User: The target is a KEOPS complex subunit from the TACK group of archaea, or possibly one domain of it.

Target sequence: MITANIKISTPNKATSKSLVASVQPDNLNMKGLKVKGQALDHSASFSLEFGGKIETFIFTLDDLLRCLQAAKETLEKVSN

Starting nanobody: QVQLVETGGGLVQAGGSLRLSCATSGFTISSYFNGWYRQAPGKERELVASIARLDVKVYADSVKGRFTISRDNAKNTISLEMNSLKPDDTAVYYCNIRSYENRDDNNWGQGTQVTVSS

Where is the site?

Advisor: It centres on a target helix, where hydrophobic Ile54, Ile58, Phe59, Leu61 and Leu65 lie among charged Glu55, Asp62 and Arg66, and extends to a strand carrying Ala4 and Ile6. Numbering is sequential along each chain, with no antibody scheme. Every structure and effect here comes from computational prediction, not measurement. Each variant is built on the running best and replaces it only if it does better.

User: Binder Ala52 touches target Leu61, and binder Leu54 touches target Leu65 and Gln69. True or false: A52R/L54F makes the nanobody a weaker binder.

Advisor: True, it is predicted to be far weaker. No reliable pose emerges, so there are no new contacts to interpret, and this variant cannot separate the two edits.

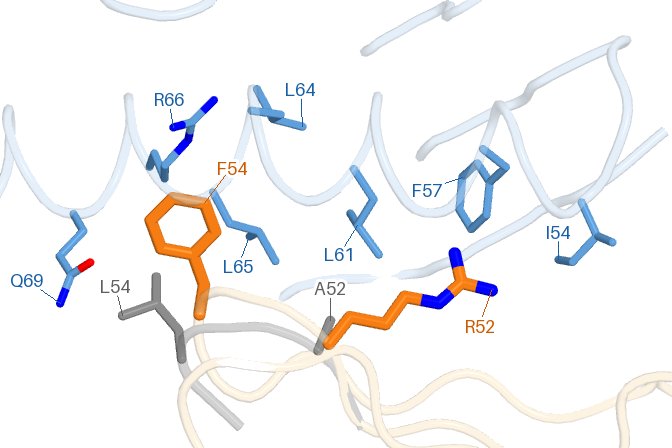
A52R/L54F laid onto the starting pose near target Leu61, Leu65 and Gln69, with old side chains gray, new ones orange and target residues blue. Here and below, any dashes link polar atoms that lie close in one sampled model; the text goes by what most predictions agree on, which may be fewer bonds.

User: Binder Arg103, in CDR3, rests against target Phe59. Should I expect R103M to boost binding?

Advisor: No, expect a decline. Methionine keeps a long side chain and drops the charge, but the nanobody's placement becomes too uncertain to show why that matters.

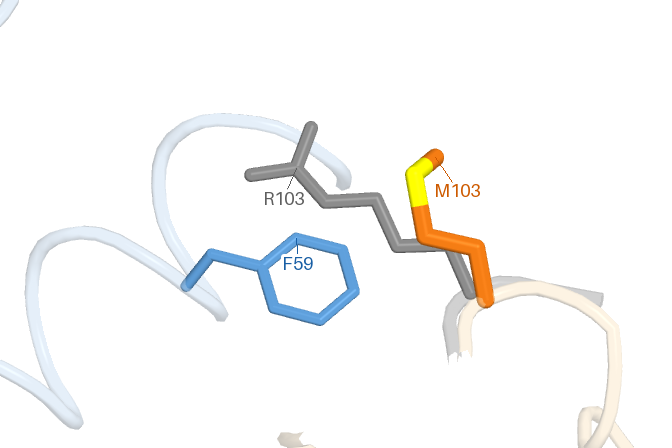
R103M beside target Phe59.

User: Does L54H, at the CDR2 leucine lying against target Leu65 and Gln69, reduce binding?

Advisor: Yes, predicted binding drops sharply, with no dependable pose. Histidine may be too polar to cover target Leu65. The starting nanobody remains the running best.

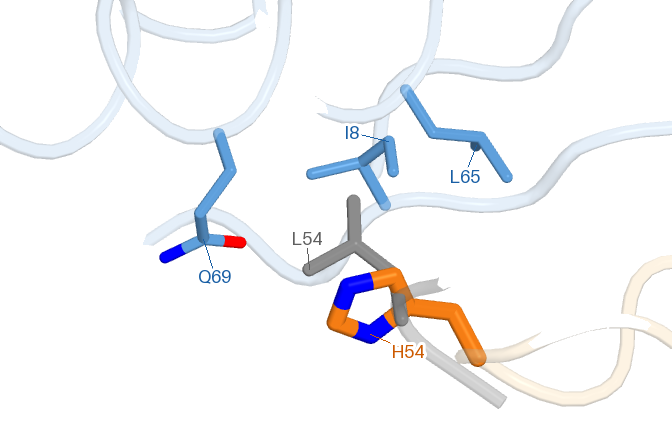
L54H with target Ile8, Leu65 and Gln69.

User: Binder Ala52 meets target Leu61, while binder Tyr100 meets target Ile58 and Asp62. Does A52L/Y100R improve complementarity?

Advisor: Yes, modelled binding improves, and both edits enter the running best. Leu52 reaches target Leu65 as well as Leu61, and Arg100 forms a salt bridge with target Asp62. The pose shifts: binder Phe33 gains target Phe59 and Asp62, binder Leu47 gains target Ile58, and binder Val58 leaves target Ala4. Fuller hydrophobic packing and charge pairing could both contribute.

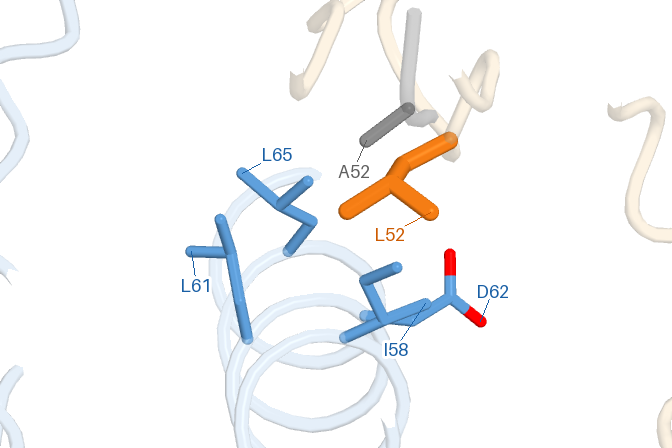
A52L among target Ile58, Leu61, Asp62 and Leu65.

User: Binder Phe33 now touches target Ile58, Phe59 and Asp62. Binder Arg53 salt-bridges that aspartate and lies along target Leu65 and Arg66. Determine whether binding rises after F33H/R53H.

Advisor: No, it is predicted to fall. His33 keeps only target Phe59, and His53 hydrogen-bonds to target Asp62 without a salt bridge. Reduced packing, the lost charge pair, or both may be responsible.

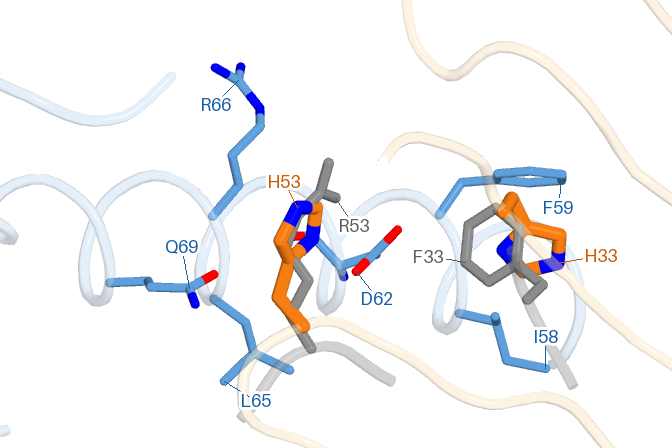
F33H/R53H with target Ile58, Phe59, Asp62, Leu65 and Arg66.

User: Binder Leu52 contacts target Leu61 and Leu65, binder Leu54 contacts target Ile8, Leu65 and Gln69, and binder Val58 contacts target Phe57. Would you expect L52I/L54P/V58T to help engagement?

Advisor: No, I would expect it to hinder engagement severely. The nanobody has no trustworthy placement. Proline might distort CDR2, but its effect cannot be separated from those of the other edits.

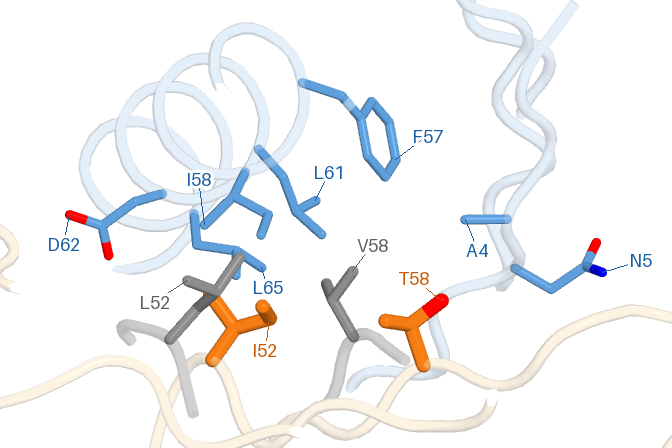
L52I/V58T near target Phe57, Ile58, Leu61 and Leu65.

User: Binder Arg100 pairs with target Asp62. True or false: R100I weakens binding.

Advisor: True, computed binding weakens. Ile100 only grazes the aspartate, binder Arg53 loses its backbone hydrogen bond to it, and binder Leu54 leaves target Ile8. A long, positive side chain probably suits this acidic spot better.

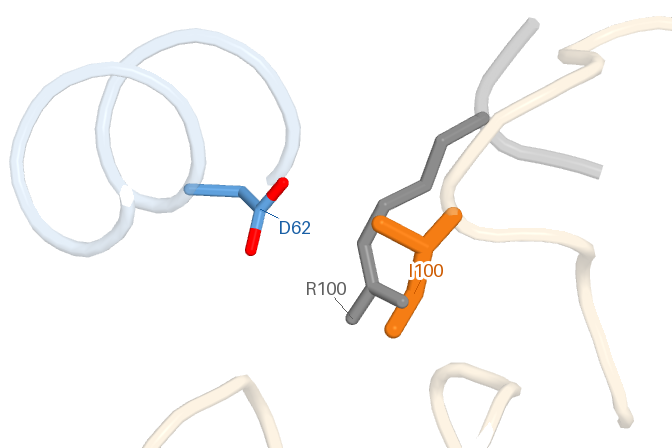
R100I beside target Asp62.

User: Binder Phe33 sits on target Ile58, Phe59 and Asp62, and binder Leu54 on target Ile8, Leu65 and Gln69. Binder Asp105 has no lasting contact. Should I expect F33I/L54F/D105I to boost binding?

Advisor: Yes, a boost is predicted, and all three edits carry forward. Ile33 keeps the same partners, Phe54 adds target Leu68, and Ile105 still has no stable partner. Binder Arg53 gains a hydrogen bond to target Gln69 while loosening its contact with target Asp62, and binder Arg100 trades its salt bridge for contact with target Phe59. Better hydrophobic fit is plausible, though this variant credits no single edit.

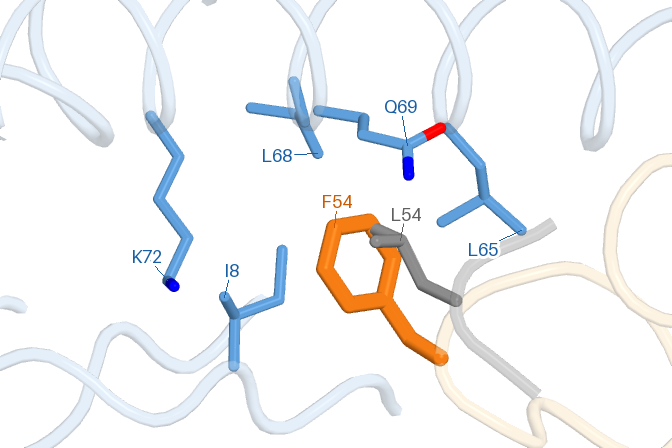
L54F with target Ile8, Leu65, Leu68 and Gln69.

User: Binder Ile33 covers target Ile58, Phe59 and Asp62, and binder Ser50 also touches that isoleucine. Does I33G/S50Y reduce binding?

Advisor: Yes, it reduces predicted binding. Gly33 makes no persistent contact, Tyr50 reaches only target Ile58, and binder Leu52 loses its contact with that residue. The tyrosine apparently cannot make up for the missing isoleucine side chain.

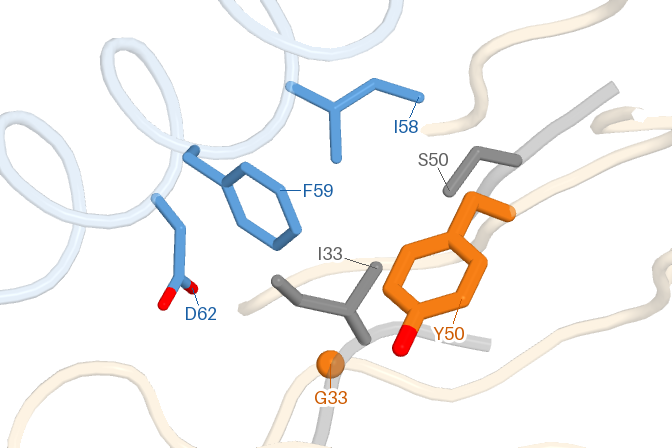
I33G/S50Y facing target Ile58, Phe59 and Asp62.

User: Binder Leu52 nestles among target Ile58, Leu61, Asp62 and Leu65. Does L52E improve complementarity?

Advisor: No, modelled binding worsens. Glu52 loses target Ile58 and brings a negative charge close to target Asp62. Repulsion and the cost of burying a carboxylate among leucines are likely causes.

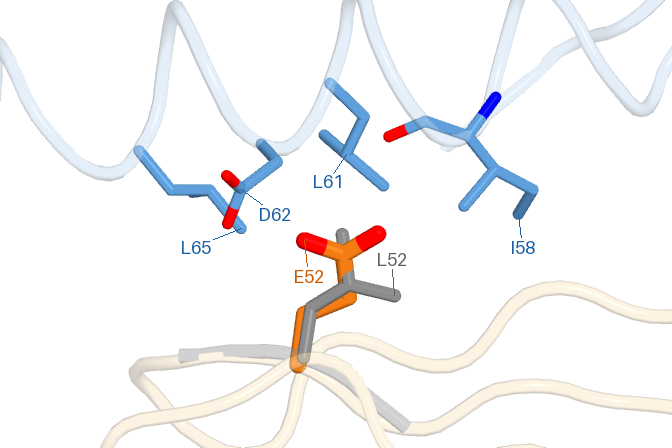
L52E among target Ile58, Leu61, Asp62 and Leu65.

User: Take the same leucine, with the same neighbours. Determine whether binding rises after L52R.

Advisor: No, it falls steeply in the prediction. Arg52 forms a salt bridge with target Asp62 but abandons the hydrophobic partners, and binder Ile33 loses its hold on the helix. Since both charges do worse than leucine, this position seems to need nonpolar packing more than a charge pair.

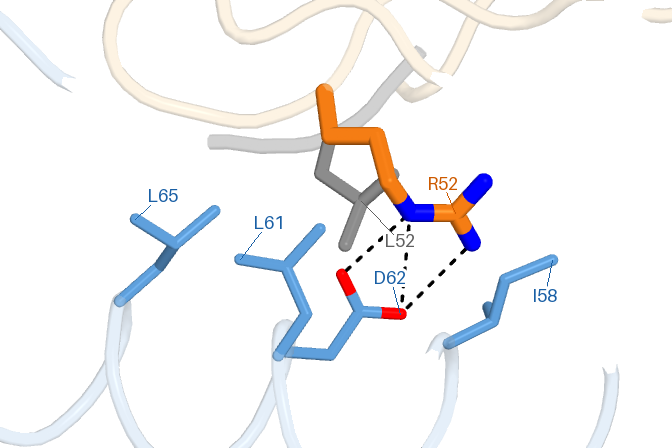
L52R among target Ile58, Leu61, Asp62 and Leu65.

User: Binder Val56 touches target Ile6 on the strand and Leu65 on the helix. Would you expect V56T to help engagement?

Advisor: Yes, it is expected to help, and it joins the running best. Thr56 retains both contacts and adds target Leu61. Threonine has valine's compact, branched shape and may settle more closely here. No hydrogen bond to the target appears, so the hydroxyl's role is unclear.

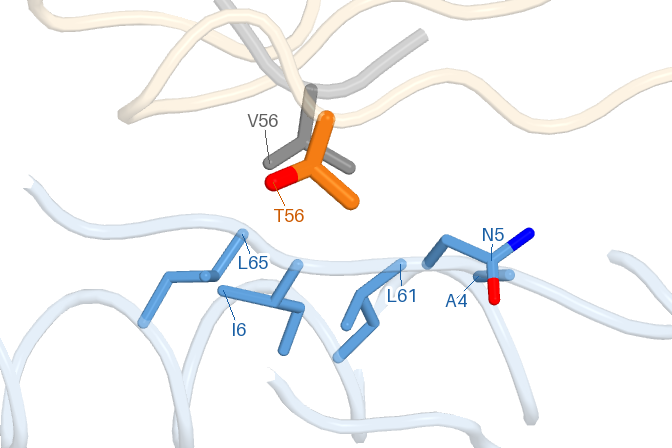
V56T with target Ile6, Leu61 and Leu65.

User: Binder Glu101 lies against target Arg66 in a salt bridge. True or false: E101F makes a weaker binder.

Advisor: False; predicted binding barely shifts, and the edit is not kept. Phe101 still leans on the arginine without the salt bridge, while binder Thr56 loses target Ile6. The charge pair may be worth little, or the ring may compensate.

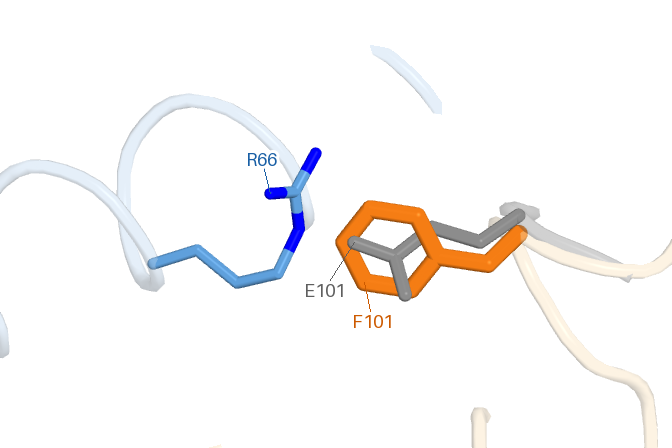
E101F beside target Arg66.

User: Binder Arg53 pairs with target Asp62, hydrogen-bonds to target Gln69, and touches target Leu65 and the like-charged Arg66. Should I expect R53E to boost binding?

Advisor: No, expect a large decline. Glu53 keeps only target Leu65 and forms no salt bridge with target Arg66. The binder arginine's polar bonds probably outweigh any repulsion from its positive neighbour.

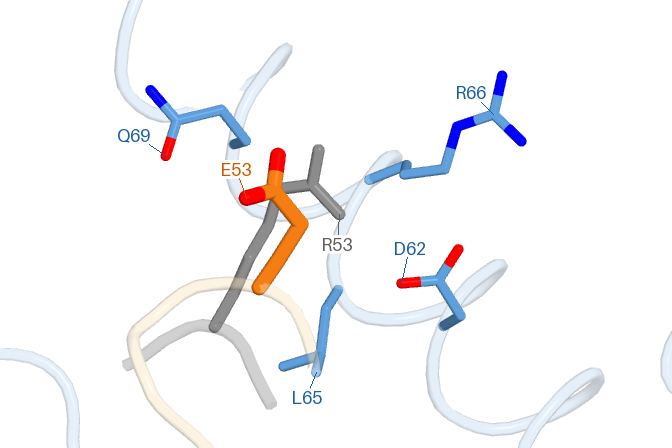
R53E with target Asp62, Leu65, Arg66 and Gln69.

User: Binder Thr56 fits against target Ile6, Leu61 and Leu65. Does T56K reduce binding?

Advisor: Yes, computed binding is greatly reduced. Lys56 hydrogen-bonds to the backbone of target Asn5 but loses target Ile6 and Leu61. A long, charged side chain seems poorly suited to this hydrophobic junction of strand and helix.

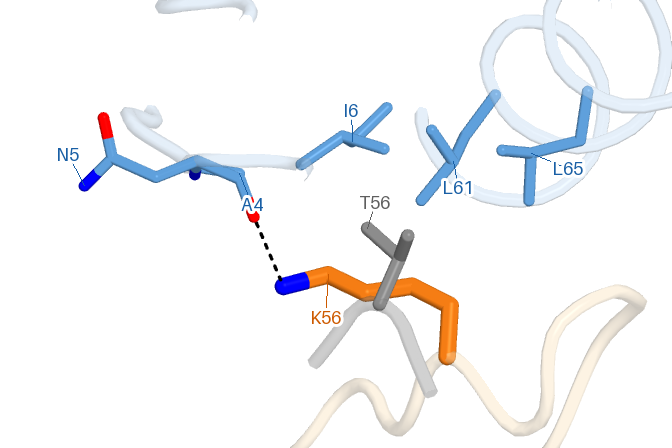
T56K near target Asn5, Ile6, Leu61 and Leu65.

User: Binder Ile33 contacts target Ile58, Phe59 and Asp62. Does I33F, restoring the starting residue, improve complementarity?

Advisor: No, predicted binding worsens. Phe33 touches the same residues, but binder Leu52 loses target Asp62, and binder Glu101 no longer packs against target Arg66. A new hydrogen bond from binder Asp61 to the backbone of target Met1 does not compensate. The bulkier ring may disturb nearby packing, which suggests that F33I contributed to the earlier gain.

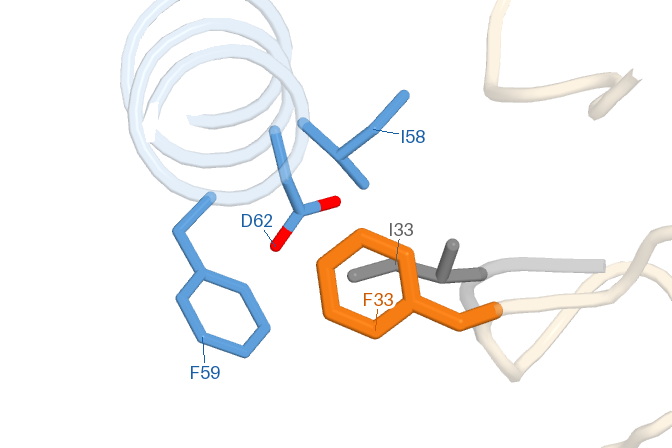
I33F facing target Ile58, Phe59 and Asp62.

User: Binder Phe54 meets target Ile8, Leu65 and Gln69, binder Val58 meets target Ile54, Phe57 and Ile58, and binder Arg98 meets target Phe59. Would you expect F54W/V58T/R98Y to help engagement?

Advisor: No, it is predicted to hinder engagement badly. Trp54 adds target Leu68 and Tyr98 keeps target Phe59, but Thr58 retains only target Phe57, and binder Arg100 loses target Phe59. Lost packing at binder position 58 is one possible cause, although either larger aromatic could also interfere.

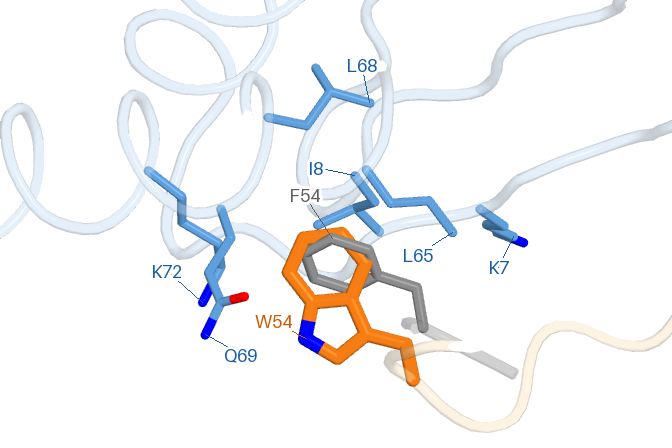
F54W with target Ile8, Leu65, Leu68 and Gln69.

User: Binder Arg100 now touches target Phe59 and pairs with target Asp63, while binder Glu101 pairs with target Arg66. Binder Lys57 just brushes target Thr3 and Ala4. True or false: K57I/R100K/E101K weakens binding.

Advisor: False; modelled binding hardly moves, so the running best stands. Ile57 remains peripheral, Lys100 preserves the packing and salt bridge, and Lys101 still touches target Arg66 despite the charge reversal. This again suggests that the salt bridge from binder position 101 is dispensable.

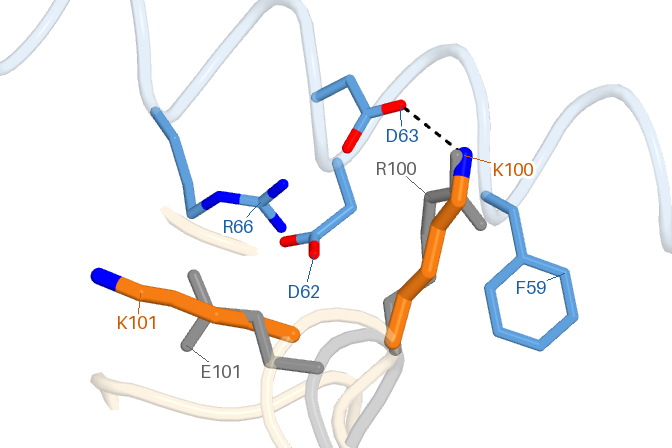
R100K/E101K near target Phe59, Asp62, Asp63 and Arg66.

User: Which design is best overall?

Advisor: The one carrying F33I/A52L/L54F/V56T/Y100R/D105I. Its interface is confidently modelled, and its predicted binding is far better than the starting nanobody's.

Final sequence: QVQLVETGGGLVQAGGSLRLSCATSGFTISSYINGWYRQAPGKERELVASILRFDTKVYADSVKGRFTISRDNAKNTISLEMNSLKPDDTAVYYCNIRSRENRDINNWGQGTQVTVSS

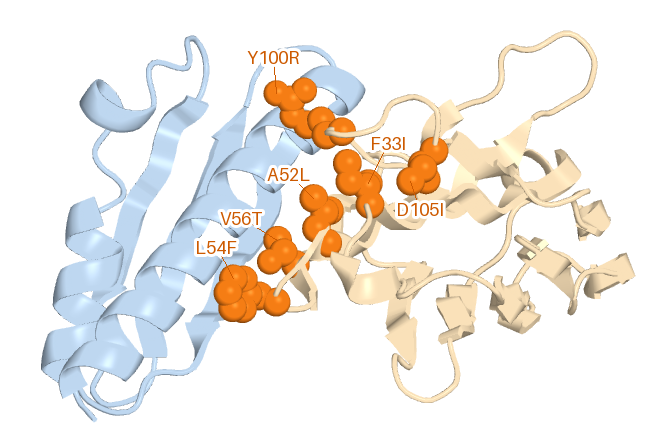
The whole final complex, with the target pale blue, the binder pale orange and side chains that differ from the start as orange spheres.

User: What does this target want from a binder?

Advisor: The predictions favor well-fitted hydrophobic cover of the target helix, mostly from CDR2. On the binder, that means leucine at 52 against target Leu61 and Leu65, a nonpolar residue such as phenylalanine at 54 near target Ile8, and compact threonine at 56 between strand and helix. Isoleucine is preferred to phenylalanine at 33, over target Ile58 and Phe59, while binder Leu47 and Val58 cover target Ile54 and Ile58.

They also favor positive charges facing the target's aspartates: binder Arg53 for Asp62, and arginine or lysine at binder position 100 for Asp63. Binder positions 57 and 101 appear tolerant.

The predictions argue against either charge at binder position 52, glutamate at 53, histidine at 54, lysine at 56 and isoleucine at 100. Proline or tryptophan at 54, glycine or histidine at 33 and threonine at 58 are suspect, but only from combined edits. On this surface, a new salt bridge or hydrogen bond is not expected to repay the loss of central hydrophobic packing.